# Substitutions in a nanobody designed against an Hpt domain protein

The target was an Hpt domain-containing protein from Alphaproteobacteria, and the sequence used may represent just one domain of it. The site was a helical surface mixing hydrophobic and charged side chains.

Target sequence: MTERPDQAGRGKGKKMLTNGRTKRRQASKTEAADPAIFDRAQLHQYTAGNGALERELIGLFLGQFAPIRAQLDAAQSGDDWKFAAHTLKGSARSIGAPKIAALAERLETMGYPGPKRRKQAILSELDRAMAAFAMEAEKVVG

Starting nanobody (VHH, 114 residues): QVQLVESGGGLVQVGGSLRLSCVVSGSSFDYILMGWYRQAPGKRREMVADIIQSGDTTYAGSVKGRFTISRDNAKKTSYLQMNNVKPEDTGVYYCRLLKRRSYWGQGTQVTVSS

Predicted starting complex, target first:
Amino acid sequence: MTERPDQAGRGKGKKMLTNGRTKRRQASKTEAADPAIFDRAQLHQYTAGNGALERELIGLFLGQFAPIRAQLDAAQSGDDWKFAAHTLKGSARSIGAPKIAALAERLETMGYPGPKRRKQAILSELDRAMAAFAMEAEKVVG
Amino acid sequence: QVQLVESGGGLVQVGGSLRLSCVVSGSSFDYILMGWYRQAPGKRREMVADIIQSGDTTYAGSVKGRFTISRDNAKKTSYLQMNNVKPEDTGVYYCRLLKRRSYWGQGTQVTVSS
Repeated sequence: MTERPDQAGRGKGKKMLTNGRTKRRQASKTEAADPAIFDRAQLHQYTAGNGALERELIGLFLGQFAPIRAQLDAAQSGDDWKFAAHTLKGSARSIGAPKIAALAERLETMGYPGPKRRKQAILSELDRAMAAFAMEAEKVVG
Repeated sequence: QVQLVESGGGLVQVGGSLRLSCVVSGSSFDYILMGWYRQAPGKRREMVADIIQSGDTTYAGSVKGRFTISRDNAKKTSYLQMNNVKPEDTGVYYCRLLKRRSYWGQGTQVTVSS
């Protein structure tokens, strides 16, 4: 699976315009240093443009976050860790949340138990990306 | 069924302080985000402050340094402490809880008098 967000080349001088919650993007990815919070075209393609389905799937995605987040916190093995991170990555790609998918891949690649400080930093960034995704998605589908 | 009940609104003089509360009932207290929003006369609803499950907070630039969001997880309550209020802080303040979807309270009026 090709993962754009992890390549270098993020063009330091270019900053994503932010709505105060997402920060984030640059020449790049890579060229694009920061993946989008919400890729509406991806969600539209996934749902064939059905707005009610989009709303329902967004709700399911948001609803599974707390359990998956708890699974990451509670993981006792590399298999537990990988399952949770991989599940989040796949769901995020389907729903059109490429920033969250990139963070999930970083968690998956870091492995278990992983360095505590780096793990906590990525998890904090994930929590903020999820909140930003929810805000963006609400504006568009609601 | 999740219910959000705001309280603590009212009349406050410029430079004064007010504390808003939002009690959540009918659900476990796990969330992506809890927040406070406001809608001033003639304006769109705007974010004022939020707090995510990790405890990190975000503030609108217009209130940073004057307002503080906090929570009491045992009481399932979010607070907005409003200090040094200004006339532009007048509006209806709404509590938001984001889980599977956003839940909103009915709002509480804050009026800042000069």

Residues are numbered sequentially along each chain, without an antibody numbering scheme. All structures and outcomes here were computed, and nobody measured binding.

In the starting model, the binder's I32 in CDR1 rested against target L62, M130 and A131. In CDR2, I52 lay against target D127 and R128, and D56 formed a salt bridge with that arginine. From CDR3, L98 covered target A134, R100 met target G63, and R96 and S102 engaged target E138.

## 1. S54K

S54K, in CDR2, made the nanobody a much poorer predicted binder. The serine had only grazed target D127, and with lysine the complex could not be modelled with confidence. A lysine near an aspartate might seem attractive, but the long, charged side chain may not have fitted, though no reliable contacts were available to check this. The starting design was kept.

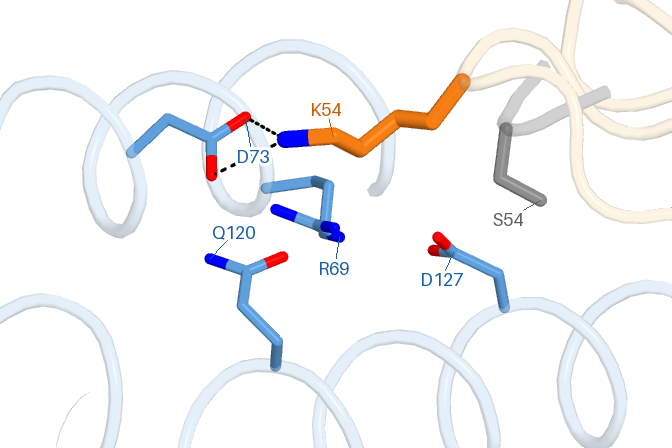
S54K near target R69, D73, Q120 and D127, with the old side chain in gray, the new one in orange and target residues in blue. Only one of the repeated predictions is pictured each time, with dashes for its possible hydrogen bonds; the text follows the consensus of the predictions, so the two can differ.

## 2. T57A

With T57A, also in CDR2, predicted binding was essentially unchanged. Neither threonine nor alanine made a lasting contact with the target, so the lost hydroxyl and methyl groups apparently mattered little. Elsewhere, the binder's S102 gained a backbone hydrogen bond to target E138, to no evident benefit. The substitution was not kept.

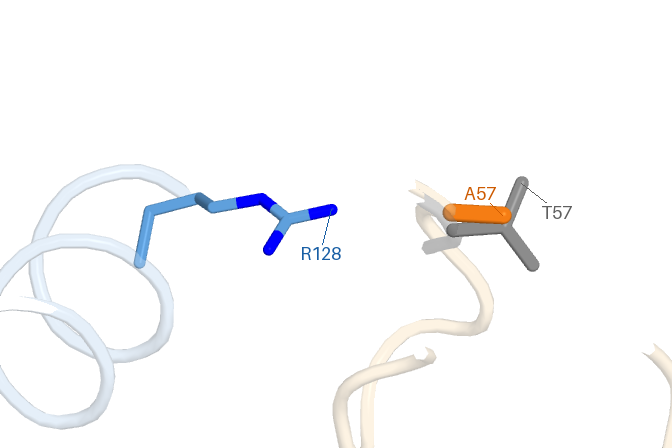
T57A shown with target R128.

## 3. L98F

The CDR3 substitution L98F left predicted binding about where it was. Leucine had covered target A134, and the larger ring also reached M130 and A131.

The pose shifted, and the binder's I32 left target L62, M130 and A131 for D127. Meanwhile, binder L33 met target A131 and binder D50 formed a salt bridge with target R128. The gains and losses plausibly cancelled out, and leucine stayed.

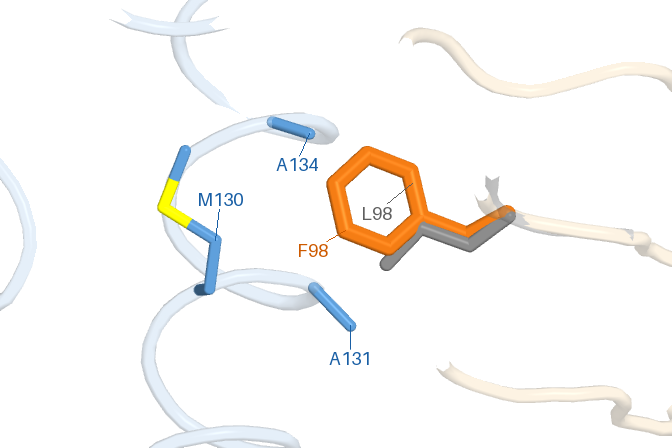
L98F with target M130, A131 and A134, the old binder overlaid on the new pose.

## 4. I52V

The I52V mutant was predicted to bind far more tightly. Valine is one methylene group smaller than isoleucine, and it kept this CDR2 position against target D127 and R128.

The differences lay around it, as the pose shifted. Binder L33 settled onto target A131, binder D50 formed a salt bridge with target R128, and binder S54 hydrogen-bonded to target S124. The shorter side chain probably let the neighbouring residues seat better on the helix. This mutant became the best design so far.

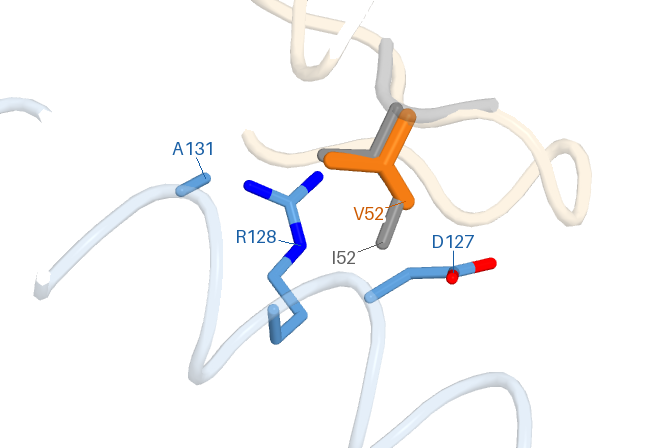
I52V with target D127, R128 and A131, the old binder superimposed on the new pose.

## 5. L98N

Predicted binding was much weaker with L98N. In the best design so far, this CDR3 leucine lay against target A134 and M135. Asparagine gave up that packing for a hydrogen bond to target E138, and the binder's L33 and R96 also lost touch with M135.

An exposed hydrogen bond competes with water, so it was likely poor compensation for a buried greasy patch. Given that phenylalanine had been tolerated, the position seemed to need hydrophobic character more than an exact shape. Leucine was retained.

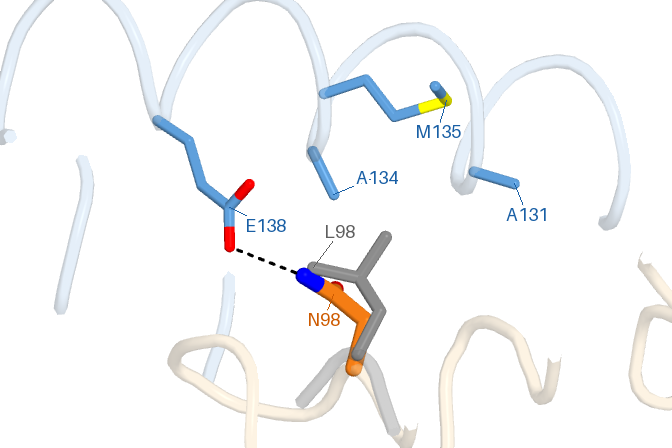
L98N beside target A131, A134, M135 and E138.

## 6. T57D

T57D improved predicted binding. Both the threonine and the aspartate only brushed target R128, and the binder's neighbouring T58 lost a hydrogen bond to that arginine, so the contacts did not explain the gain.

One possibility is a longer-range attraction between the added negative charge on CDR2 and R128, which would also fit the lack of effect from uncharged alanine. T57D was carried forward with I52V.

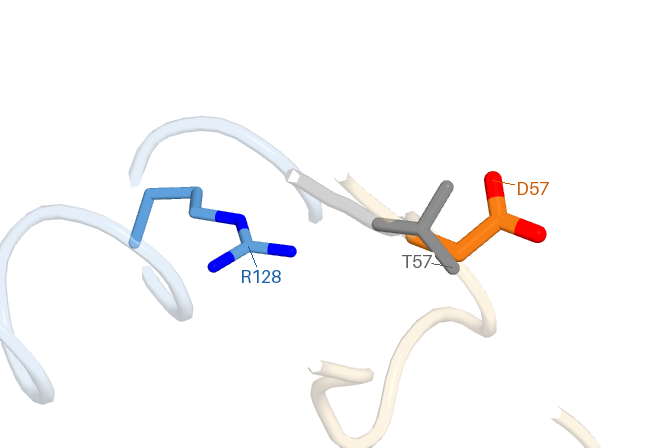
T57D shown with target R128.

## 7. K99G

K99G, in CDR3, gave a better predicted binder. The lysine had no persistent contact with the target, and glycine made only a glancing one with target L62. Elsewhere, binder I32 gained packing against L62, and binder Q53 came to rest on target R69.

The benefit was therefore probably indirect. Removing a long, charged side chain or freeing the backbone may have let the loops settle. The best design so far now carried I52V, T57D and K99G.

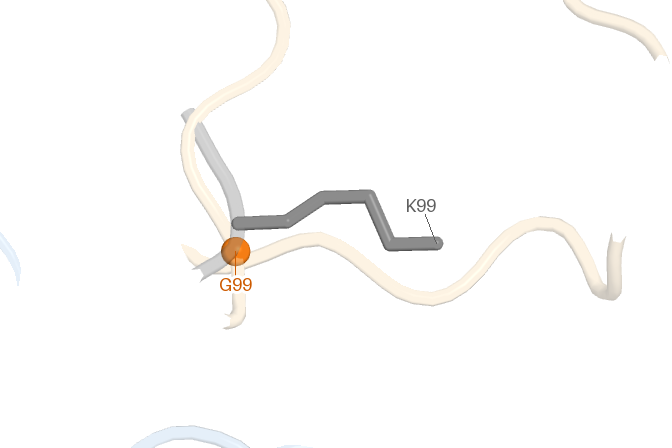
K99G, with no target residue near enough to be drawn.

## 8. Q53S

The Q53S mutant was predicted to bind much more weakly. The CDR2 glutamine had lain along target R69, whereas serine held no stable contact.

The pose also moved. Binder D30 lost target A66, binder I32 traded target L62 and M130 for A66 and D127, and binder L33 met target R128. Glutamine's reach may have braced the orientation that kept I32 on hydrophobic surface. The substitution was dropped.

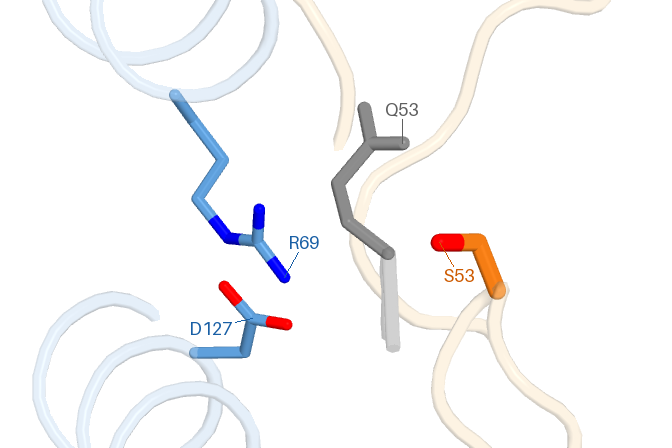
Q53S near target R69 and D127.

## 9. S54Y

S54Y sharply reduced predicted binding. By this stage, the CDR2 serine sat against target S124, hydrogen-bonded to it, and made a backbone hydrogen bond with target D127.

Tyrosine lost these interactions and lay against target R69, which binder Q53 no longer contacted. A new hydrogen bond from binder D56 to target S124 did not make up the difference. Like lysine, tyrosine was probably too large for this spot, and serine stayed.

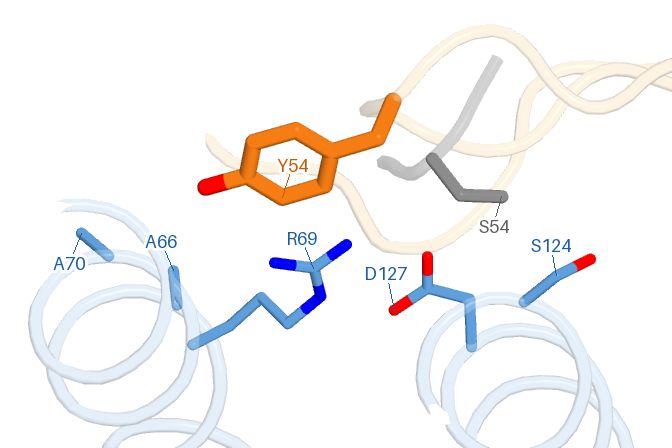
S54Y among target A66, R69, A70, S124 and D127.

## 10. D56E

Predicted binding was about the same after D56E. Glutamate preserved both the salt bridge and the backbone hydrogen bond that this CDR2 aspartate made with target R128. Arginine is long and flexible, which may be why its partner could grow by a methylene group. With nothing gained, aspartate was kept.

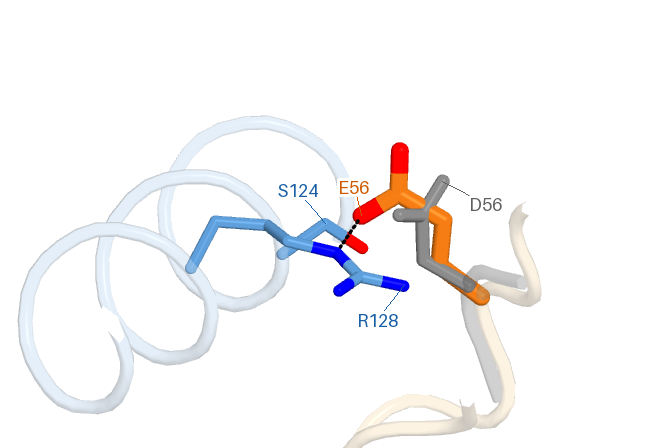
D56E with target S124 and R128.

## 11. T58D

T58D produced a far poorer predicted binder. The CDR2 threonine had only skimmed target R128, and aspartate pressed against it without forming a salt bridge.

The pose shifted much as it had with Q53S. Binder I32 moved from target L62 and M130 to A66 and D127, binder L33 met R128, and binder D30 lost A66. With D50, D56 and D57 already on the binder, another acid may have crowded the charges and drawn it out of position. The substitution was discarded.

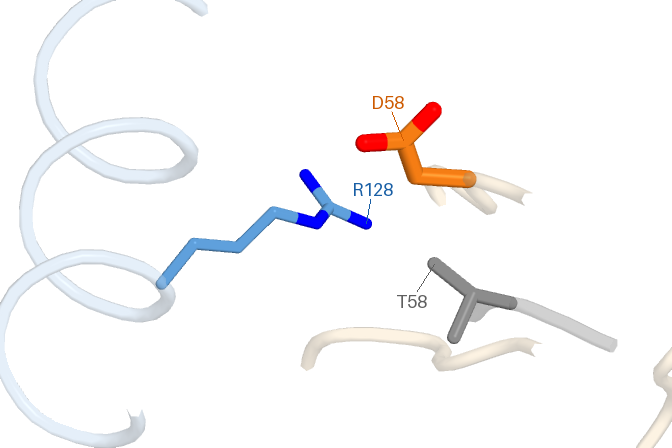
T58D shown with target R128.

## 12. D56K

Reversing a CDR2 charge with D56K made predicted binding much weaker. Lysine kept the backbone hydrogen bond to target R128 and lay against that residue, but the salt bridge was gone. Binder T58 regained its hydrogen bond to R128, which did not rescue the mutant.

Since glutamate had been tolerated, the likely cause was replacing an attractive charge pair with a repulsive one. The best design so far was unchanged.

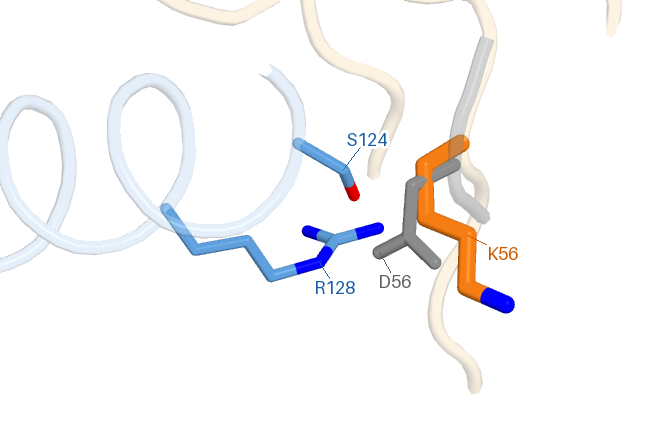
D56K with target S124 and R128.

## 13. I32R

The CDR1 mutant I32R was predicted to bind more weakly. Isoleucine had nestled among target L62, F65, M130 and A131, while arginine made only marginal contact with L62. A charged group is costly to bury, which likely kept it out of this hydrophobic patch.

Binder Y31 picked up target A66, R69 and A70, perhaps cushioning the loss. However, binder D30 lost A66, binder Q53 lost R69, and binder S54 lost its backbone hydrogen bond to target D127. Isoleucine was retained.

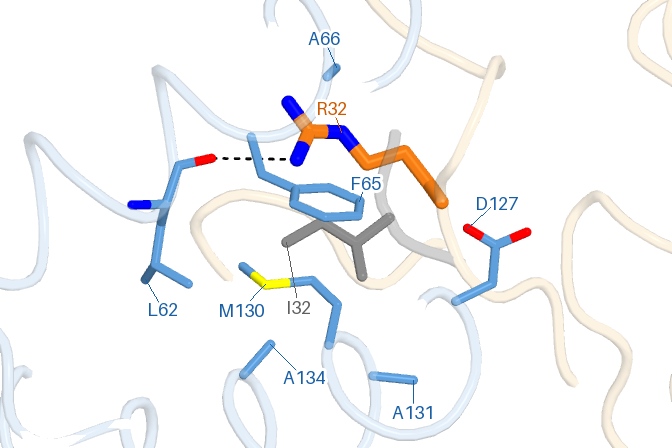
I32R with target L62, F65, A66, D127, M130, A131 and A134.

## 14. S54D

With S54D, predicted binding was greatly reduced. The serine's hydrogen bonds to target S124 and D127 gave way to a model too uncertain to interpret.

Repulsion from D127 is conceivable, but positive lysine and neutral tyrosine had also fared badly at this CDR2 position. The simpler inference was that it needed something as small as serine, which was kept.

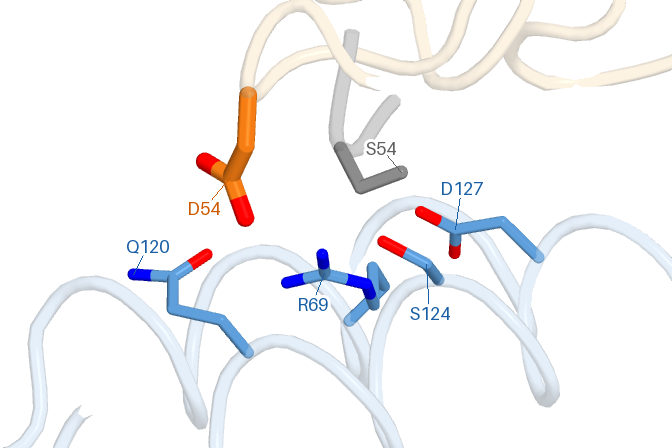
S54D near target R69, Q120, S124 and D127.

## 15. L33V

L33V, in CDR1, was predicted to bind far more weakly. Leucine had spanned target A131 and M135, whereas the shorter, beta-branched valine contacted target D127 in a shifted pose.

Binder Y37 met M135 instead, and binder I32 left target L62, M130 and A131 for A66 and D127. Leucine's length seemed to help hold CDR1 over the hydrophobic surface, so being nonpolar was not enough. The substitution was not kept.

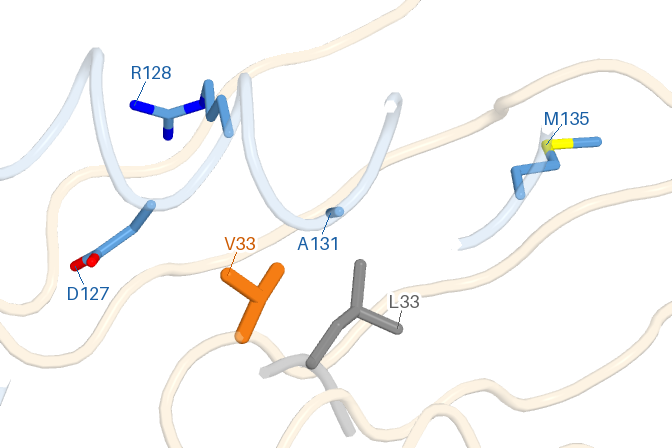
L33V with target D127, R128, A131 and M135.

## The best design and what the target wants

The best design overall combined I52V, T57D and K99G. It was predicted to bind much more tightly than the starting nanobody, and its interface was modelled with confidence.

Final sequence: QVQLVESGGGLVQVGGSLRLSCVVSGSSFDYILMGWYRQAPGKRREMVADIVQSGDDTYAGSVKGRFTISRDNAKKTSYLQMNNVKPEDTGVYYCRLLGRRSYWGQGTQVTVSS

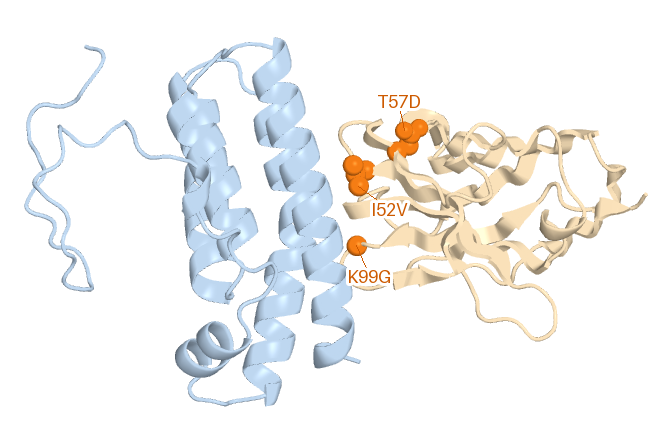
The whole final complex, with the target in pale blue, the binder in pale orange and the side chains that differ from the start as orange spheres.

The predictions favored hydrophobic cover for the target's nonpolar surface. That meant binder I32 on target L62, F65, M130 and A131, binder L33 on A131 and M135, and binder L98 (or phenylalanine) around A134. Arginine at 32, valine at 33 and asparagine at 98 were all unfavorable.

Target R128 was best met by the binder's D50 and an acid of either length at 56, with aspartate also helpful at 57. Lysine at 56 and aspartate at 58 were choices to avoid. Nearby, the models preferred a compact valine at binder position 52, glutamine at 53 to reach target R69, and a small serine at 54 against target S124 and D127.

In CDR3, glycine was favored over lysine at 99. Binder R96 and S102 held target E138 and binder R100 met target G59, though none of these positions was varied. Across the interface, the predictions favored keeping I32 seated on its hydrophobic patch, since several of the largest losses came with a shift that pulled it away.